The target is a CsbD family protein from Chloroflexota.

Target sequence: MADHSLRDRIQGDWKQLSGSVHHEWSKLTRDDVGQIKGNVEILAGKIQERYSVTEAEASKQIEQWISTFQAYKAKQTNSDPSSES

Starting nanobody, numbered sequentially along the chain: QVQLVESGGGLVQPGGSLRLSCVDSRSLIAGSTSNWYRQAPGKERELVAALTILGNTYYADSVKGRFTISRDNAKNTVYLQMRDLKPEDTAVYYCNLRPIDDNAPDPWGQGTQVTVSS

Structure prediction before any mutation:
């Protein structure tokens, strides 16, 4: 089961994240993605179903994916086109 | 906004190997799905390999078992290791990134020519 932090991070950023779910997990259909609505347990369930993986593996993938998004988002805000750092 | 520079192509004999490199000047590889495409003369550009953010891979059937996609986030570089090259692999190879927030398509770079001939 995902912790509080993971659940909150997915819900808070779902609008941005939902567009990339299909690219990361290509077996998830657009309908699958639409059913998730930021619910990490539903996302994990769809991954388990479509990829035939354990809940632990699905949760691990989601945690790694969200951590990457947050690092990317932080880097994007610090890389303003008018800024050099 | 994204600048990708492909390199590592060349002329090689059938059965030979090449490693292509793709350097991203904006350091976006860690947060992106990385793709390699190729385009042979008179044909459509086709997806050859992909490496997702989590490290899952895709390969076109024609290259499966012969090509390996990888990345080095510290060097902002994506690689395509090509082994057992065949004449039908002759093409211009392009890399492409799809960022995790999926907001903008990457512009195509110049590509790198791979020619396999005896």
């Amino acid at each position: 089961m995902a912790d509080h932090s993971l659940r909150d991070r997915i819900q808070g950023d779902w609008k941005q994240l939902s567009g990339s779910v299909h690219h990361e997990w290509s077996k998830l259909t657009r309908d699958d993605v639409g059913q998730i609505k930021g619910n990490v347990e539903i996302l994990a369930g769809k991954i388990q179903e479509r990829y035939s993986v354990t809940e632990a593996e699905a949760s691990k993938q989601i945690e790694q994916w969200i951590s990457t998004f947050q690092a990317y988002k932080a880097k994007q805000t610090n890389s303003d086109p008018s800024s050099e750092s | 906004q994204v600048q990708l520079v492909e390199s590592g192509g060349g002329l090689v004999q059938p059965g030979g190997s090449l490693r292509l490199s793709c350097v991203d000047s904006r350091s976006l590889i860690a947060g992106s799905t990385s793709n390699w495409y190729r385009q042979a003369p008179g044909k459509e550009r086709e997806l050859v390999a992909a490496l997702t953010i989590l490290g899952n891979t895709y390969y076109a059937d024609s290259v499966k078992g012969r090509f390996t996609i990888s990345r080095d986030n510290a060097k902002n570089t994506v690689y395509l290791q090509m082994r057992d090259l065949k004449p039908e692999d002759t093409a211009v190879y392009y890399c492409n990134l799809r960022p995790i927030d999926d907001n903008a398509p990457d512009p195509w770079g110049q590509g790198t020519q791979v020619t396999v001939s005896s």

All structures and changes in binding described here are computed rather than measured.

The first variant changes I to V at position 100, in the binder's CDR3. I100 rests against target W65, F69 and Y72 and makes a backbone hydrogen bond to S20. The predicted verdict is that binding worsens, so the starting design remains the incumbent. The variant cannot be placed reliably on the target, but valine, one carbon smaller, may fill the space among these aromatic rings less well.

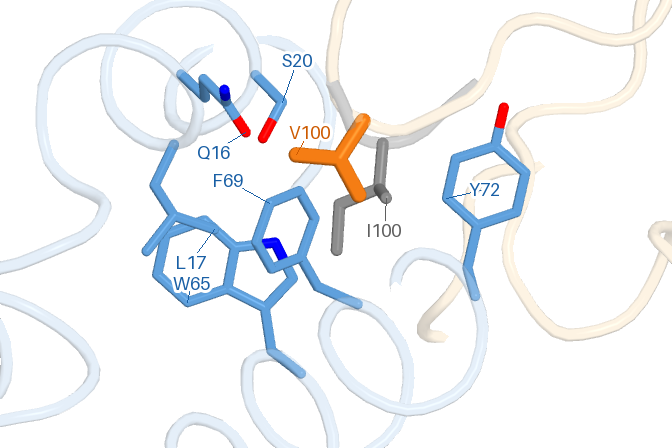
I to V at position 100, with the old side chain gray, the new one orange, and target residues, including W65, F69 and Y72, blue. Only one of the repeated predictions is pictured each time, with dashes for its possible hydrogen bonds; the description keeps to bonds found in a majority of the models.

Next comes I to L at position 53, in CDR2. I53 lies against target T68 and forms a backbone hydrogen bond to E24. With leucine in place, the target is predicted to be engaged less well than by the incumbent, and the edit is dropped. No dependable bound structure emerges. Since the two residues are the same size, the position of the branch probably matters.

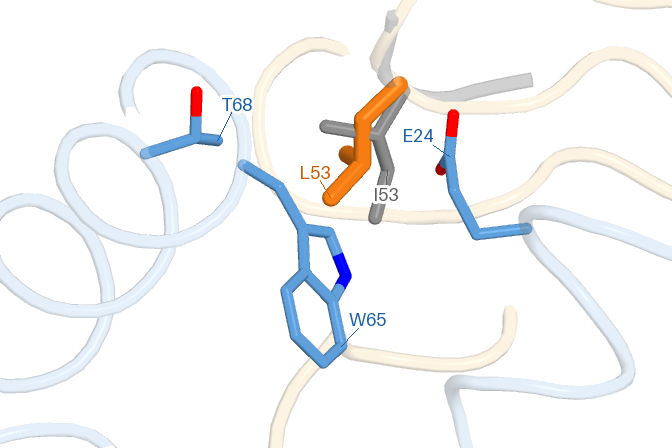
I to L at position 53, beside target E24, W65 and T68.

The edit D to G at position 101 removes a CDR3 side chain from a residue that touches and hydrogen-bonds to target Y72. This form is modelled to grip the target more tightly and becomes the incumbent. G101 makes a backbone hydrogen bond to target S20, while binder I100 loses its own and binder D102 leaves target G19. Glycine's flexibility may let the loop settle more comfortably.

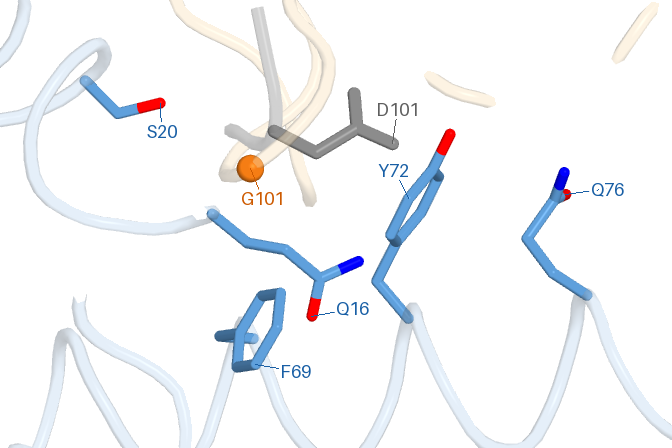
D to G at position 101, near target S20, F69 and Y72.

In CDR2, T to I at position 52 replaces a residue that sits against target E24 and hydrogen-bonds to it. The computed call is a large loss of binding, and threonine stays. The variant's placement is uncertain, but a likely cause is that isoleucine offers the carboxylate hydrocarbon bulk in place of a hydroxyl.

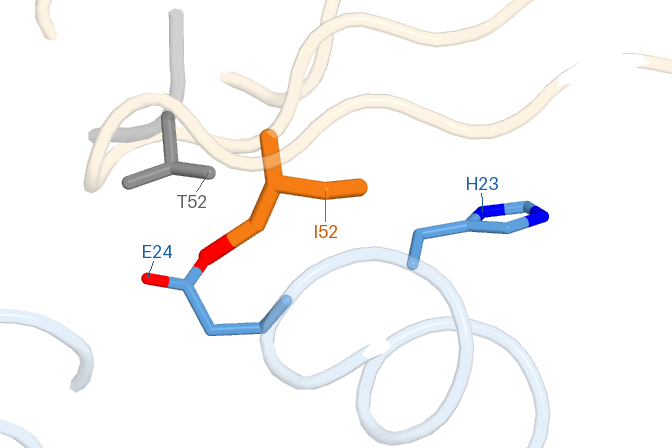
T to I at position 52, beside target H23 and E24.

The next variant changes G to Y at position 31, in CDR1, where glycine only grazes target T68. It is expected to bind more strongly than the incumbent and takes its place. Y31 lies across target T68, A71, Y72 and K75. Covering this helical face apparently outweighs the loss of the backbone hydrogen bond between binder S27 and target K75.

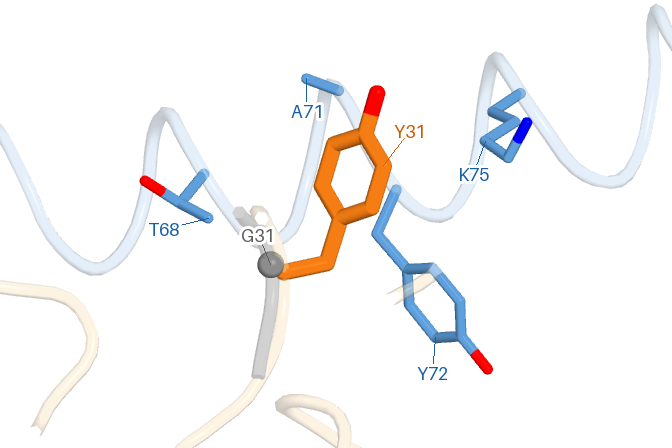
G to Y at position 31, with target T68, A71, Y72 and K75.

Next door, A to L at position 30 enlarges another residue in marginal contact with target T68. If this edit is made, the binder is predicted to bind about equally well, so it is not kept. Leucine also just brushes T68, suggesting that its extra bulk finds nothing to cover.

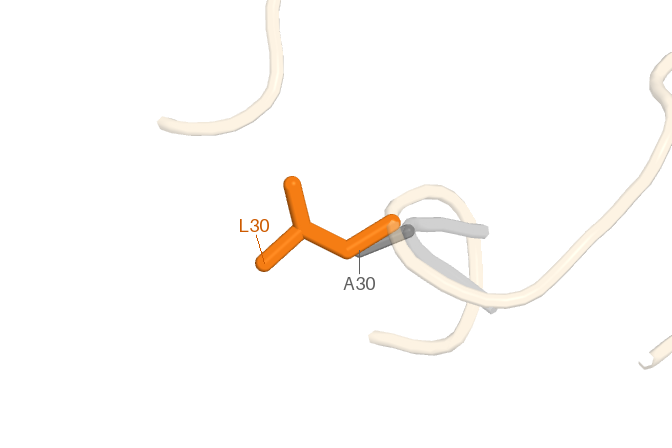
A to L at position 30, with no target residue close enough to draw.

The edit R to S at position 98 shortens a CDR3 residue that leans on target H23. Predicted binding holds steady, and the incumbent stands. Serine still contacts H23, so arginine's length and charge seem dispensable.

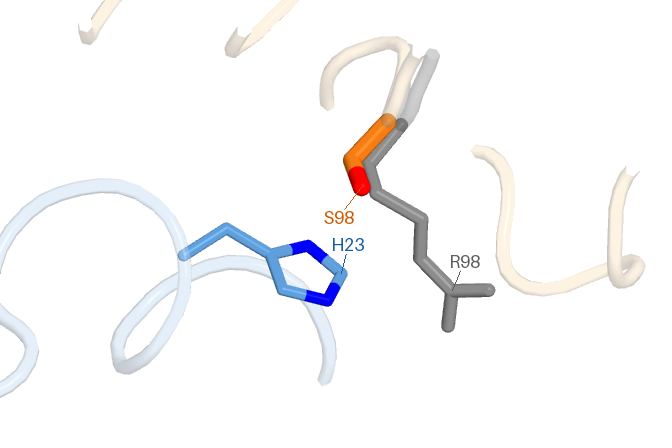
R to S at position 98, beside target H23.

Back in CDR2, N to K at position 56 alters a residue that scarcely reaches target E24. With lysine in place, the modelled binder engages the target better, and the edit is carried forward. K56 forms a salt bridge with E24, rests on target Y51 and hydrogen-bonds to target Q61, although binder L54 loses contact with target W25. Longer reach and a complementary charge probably account for the gain.

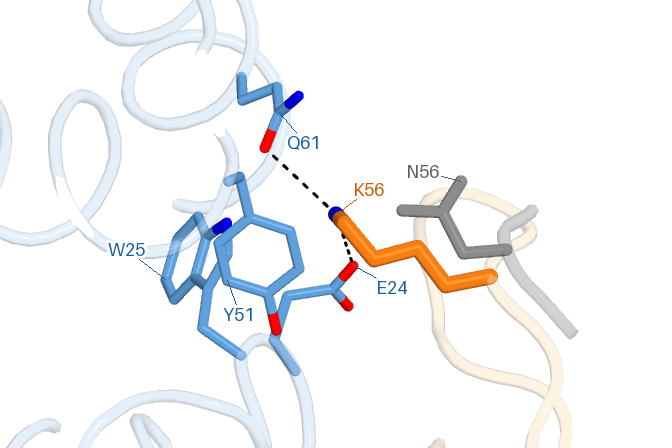
N to K at position 56, among target E24, W25, Y51 and Q61.

Another variant changes I to D at position 100. In the incumbent, I100 nestles among target L17, W65, T68, F69 and Y72. The aspartate form is predicted to grip far less tightly and is discarded. It yields no trustworthy bound structure, but burying a charge in this largely hydrophobic patch is likely to be costly.

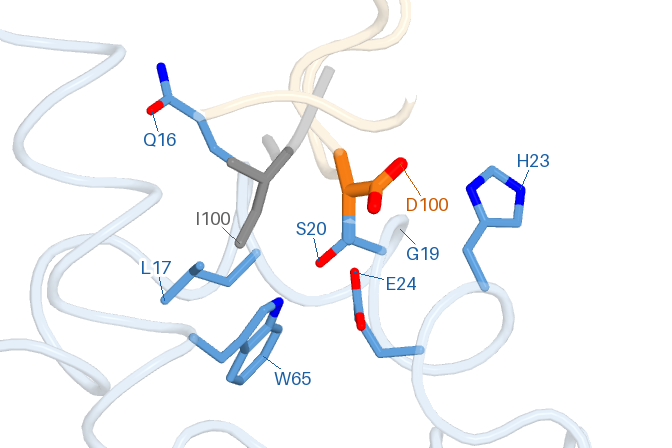
I to D at position 100, with target residues including L17, S20 and W65.

The edit A to E at position 30 puts a charge where alanine skims target T68. The computed call is essentially no change, and alanine stays. Glutamate makes the same faint contact, and its charge presumably remains in water.

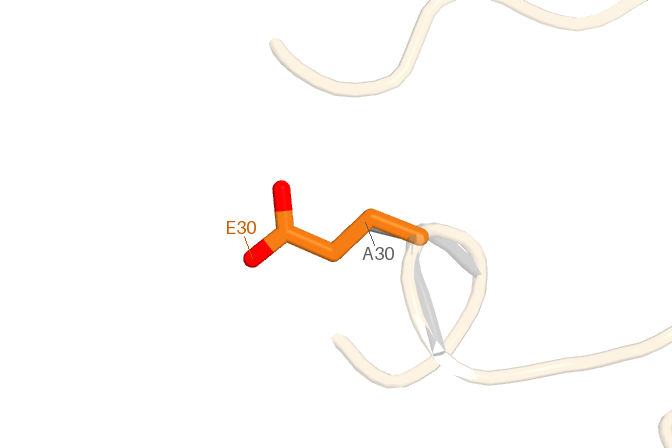
A to E at position 30, with no target residue near enough to show.

In CDR1, L to K at position 28 replaces a residue lying against target Y72 and K75. This variant is expected to bind on par with the incumbent and is set aside. K28 still touches Y72 and adds a hydrogen bond to it, which may offset the lost contact with K75.

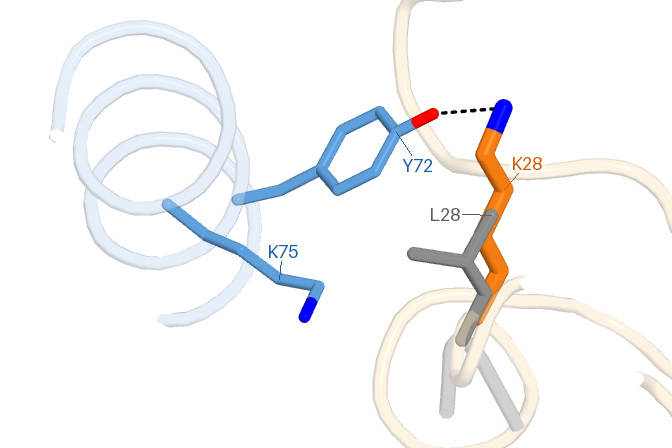
L to K at position 28, beside target Y72 and K75.

The edit Y to F at position 31 takes the hydroxyl off the ring covering target T68, A71, Y72 and K75. With this edit, the binder is predicted to bind about as well, and tyrosine is retained. Phenylalanine meets the same residues, implying that the ring does the work.

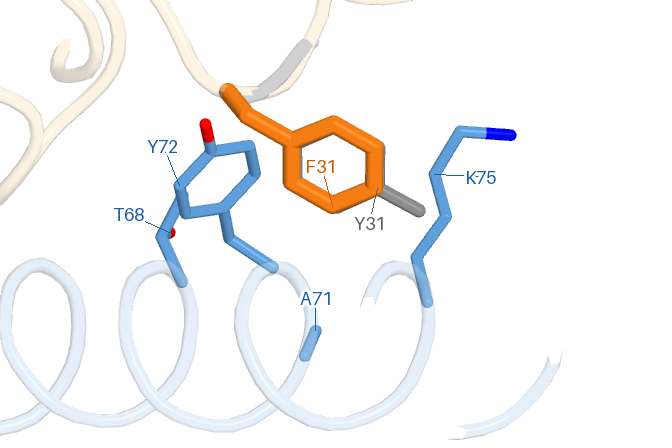
Y to F at position 31, with target T68, A71, Y72 and K75.

Next, R to L at position 98 makes the residue against target H23 hydrophobic. The predicted verdict is steady binding, leaving the incumbent in place. Leucine keeps the H23 contact, which appears indifferent to polarity.

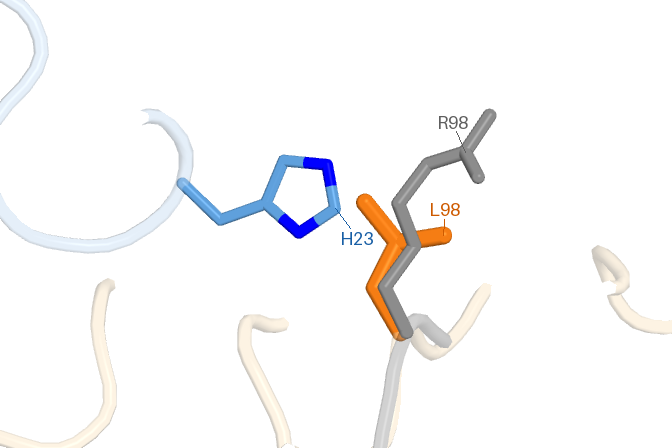
R to L at position 98, beside target H23.

The edit Y to W at position 31 enlarges the aromatic group on target T68, A71, Y72 and K75. With tryptophan in place, modelled engagement roughly matches the incumbent's, so tyrosine stays. W31 keeps these contacts except A71, and binder L28 loses touch with target K75. The broader ring may compensate, but brings no net benefit.

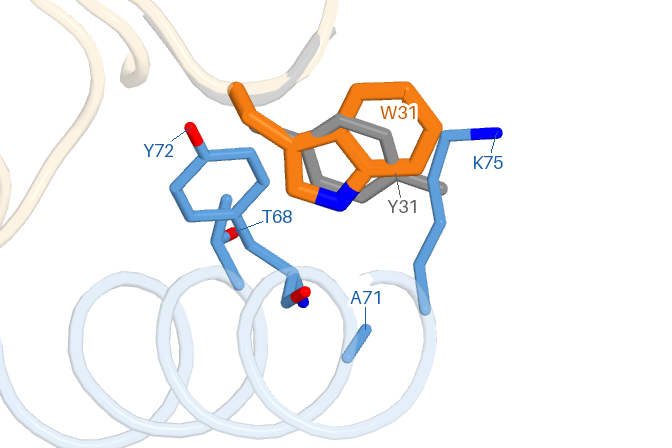
Y to W at position 31, with target T68, A71, Y72 and K75.

In CDR3, P to G at position 99 removes a rigid ring that rests on target Y72. The glycine form is predicted to grip about as tightly and is not adopted. G99 only brushes target S20 and Y72, and the contacts do not explain why the reduced packing costs so little.

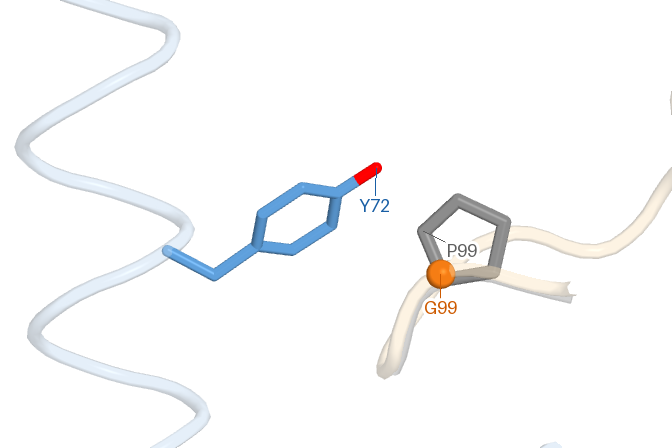
P to G at position 99, beside target Y72.

The edit R to K at position 98 swaps one positive residue for another against target H23. The computed call is no appreciable change, and arginine remains. Lysine touches H23 as serine and leucine do, consistent with an undemanding position.

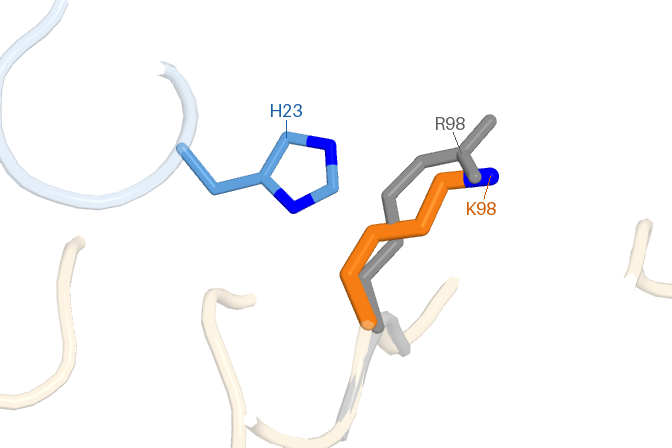
R to K at position 98, beside target H23.

The best design combines G to Y at position 31, N to K at position 56 and D to G at position 101. It is predicted to bind far better than the start, and its interface is modelled with confidence.

Final sequence: QVQLVESGGGLVQPGGSLRLSCVDSRSLIAYSTSNWYRQAPGKERELVAALTILGKTYYADSVKGRFTISRDNAKNTVYLQMRDLKPEDTAVYYCNLRPIGDNAPDPWGQGTQVTVSS

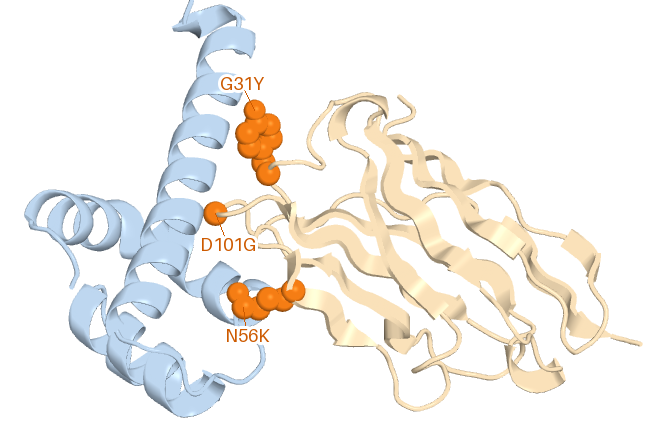
The final complex, with the target pale blue, the binder pale orange and the side chains that differ from the start as orange spheres.

The predictions favor a binder that serves both a hydrophobic and an acidic region of this target. The patch around target W65, F69 and Y72 prefers isoleucine at binder position 100, and the adjoining helical face from T68 to K75 suits an aromatic ring at position 31, with Y, F and W about equal. Glycine is favored over aspartate at position 101, where the backbone bonds to target S20, while binder D102 hydrogen-bonds to target Y72 in the final model. Around target E24, the favored CDR2 offers the hydroxyl of T52, backbone hydrogen bonds from I53 and L54, and the long, positive side chain of K56.

Binder positions 28, 30, 98 and 99 tolerate the replacements tried, without predicted gain. The predictions argue against even conservative edits to I53 or I100, and most strongly against a negative charge at position 100 or a hydrophobic replacement for T52.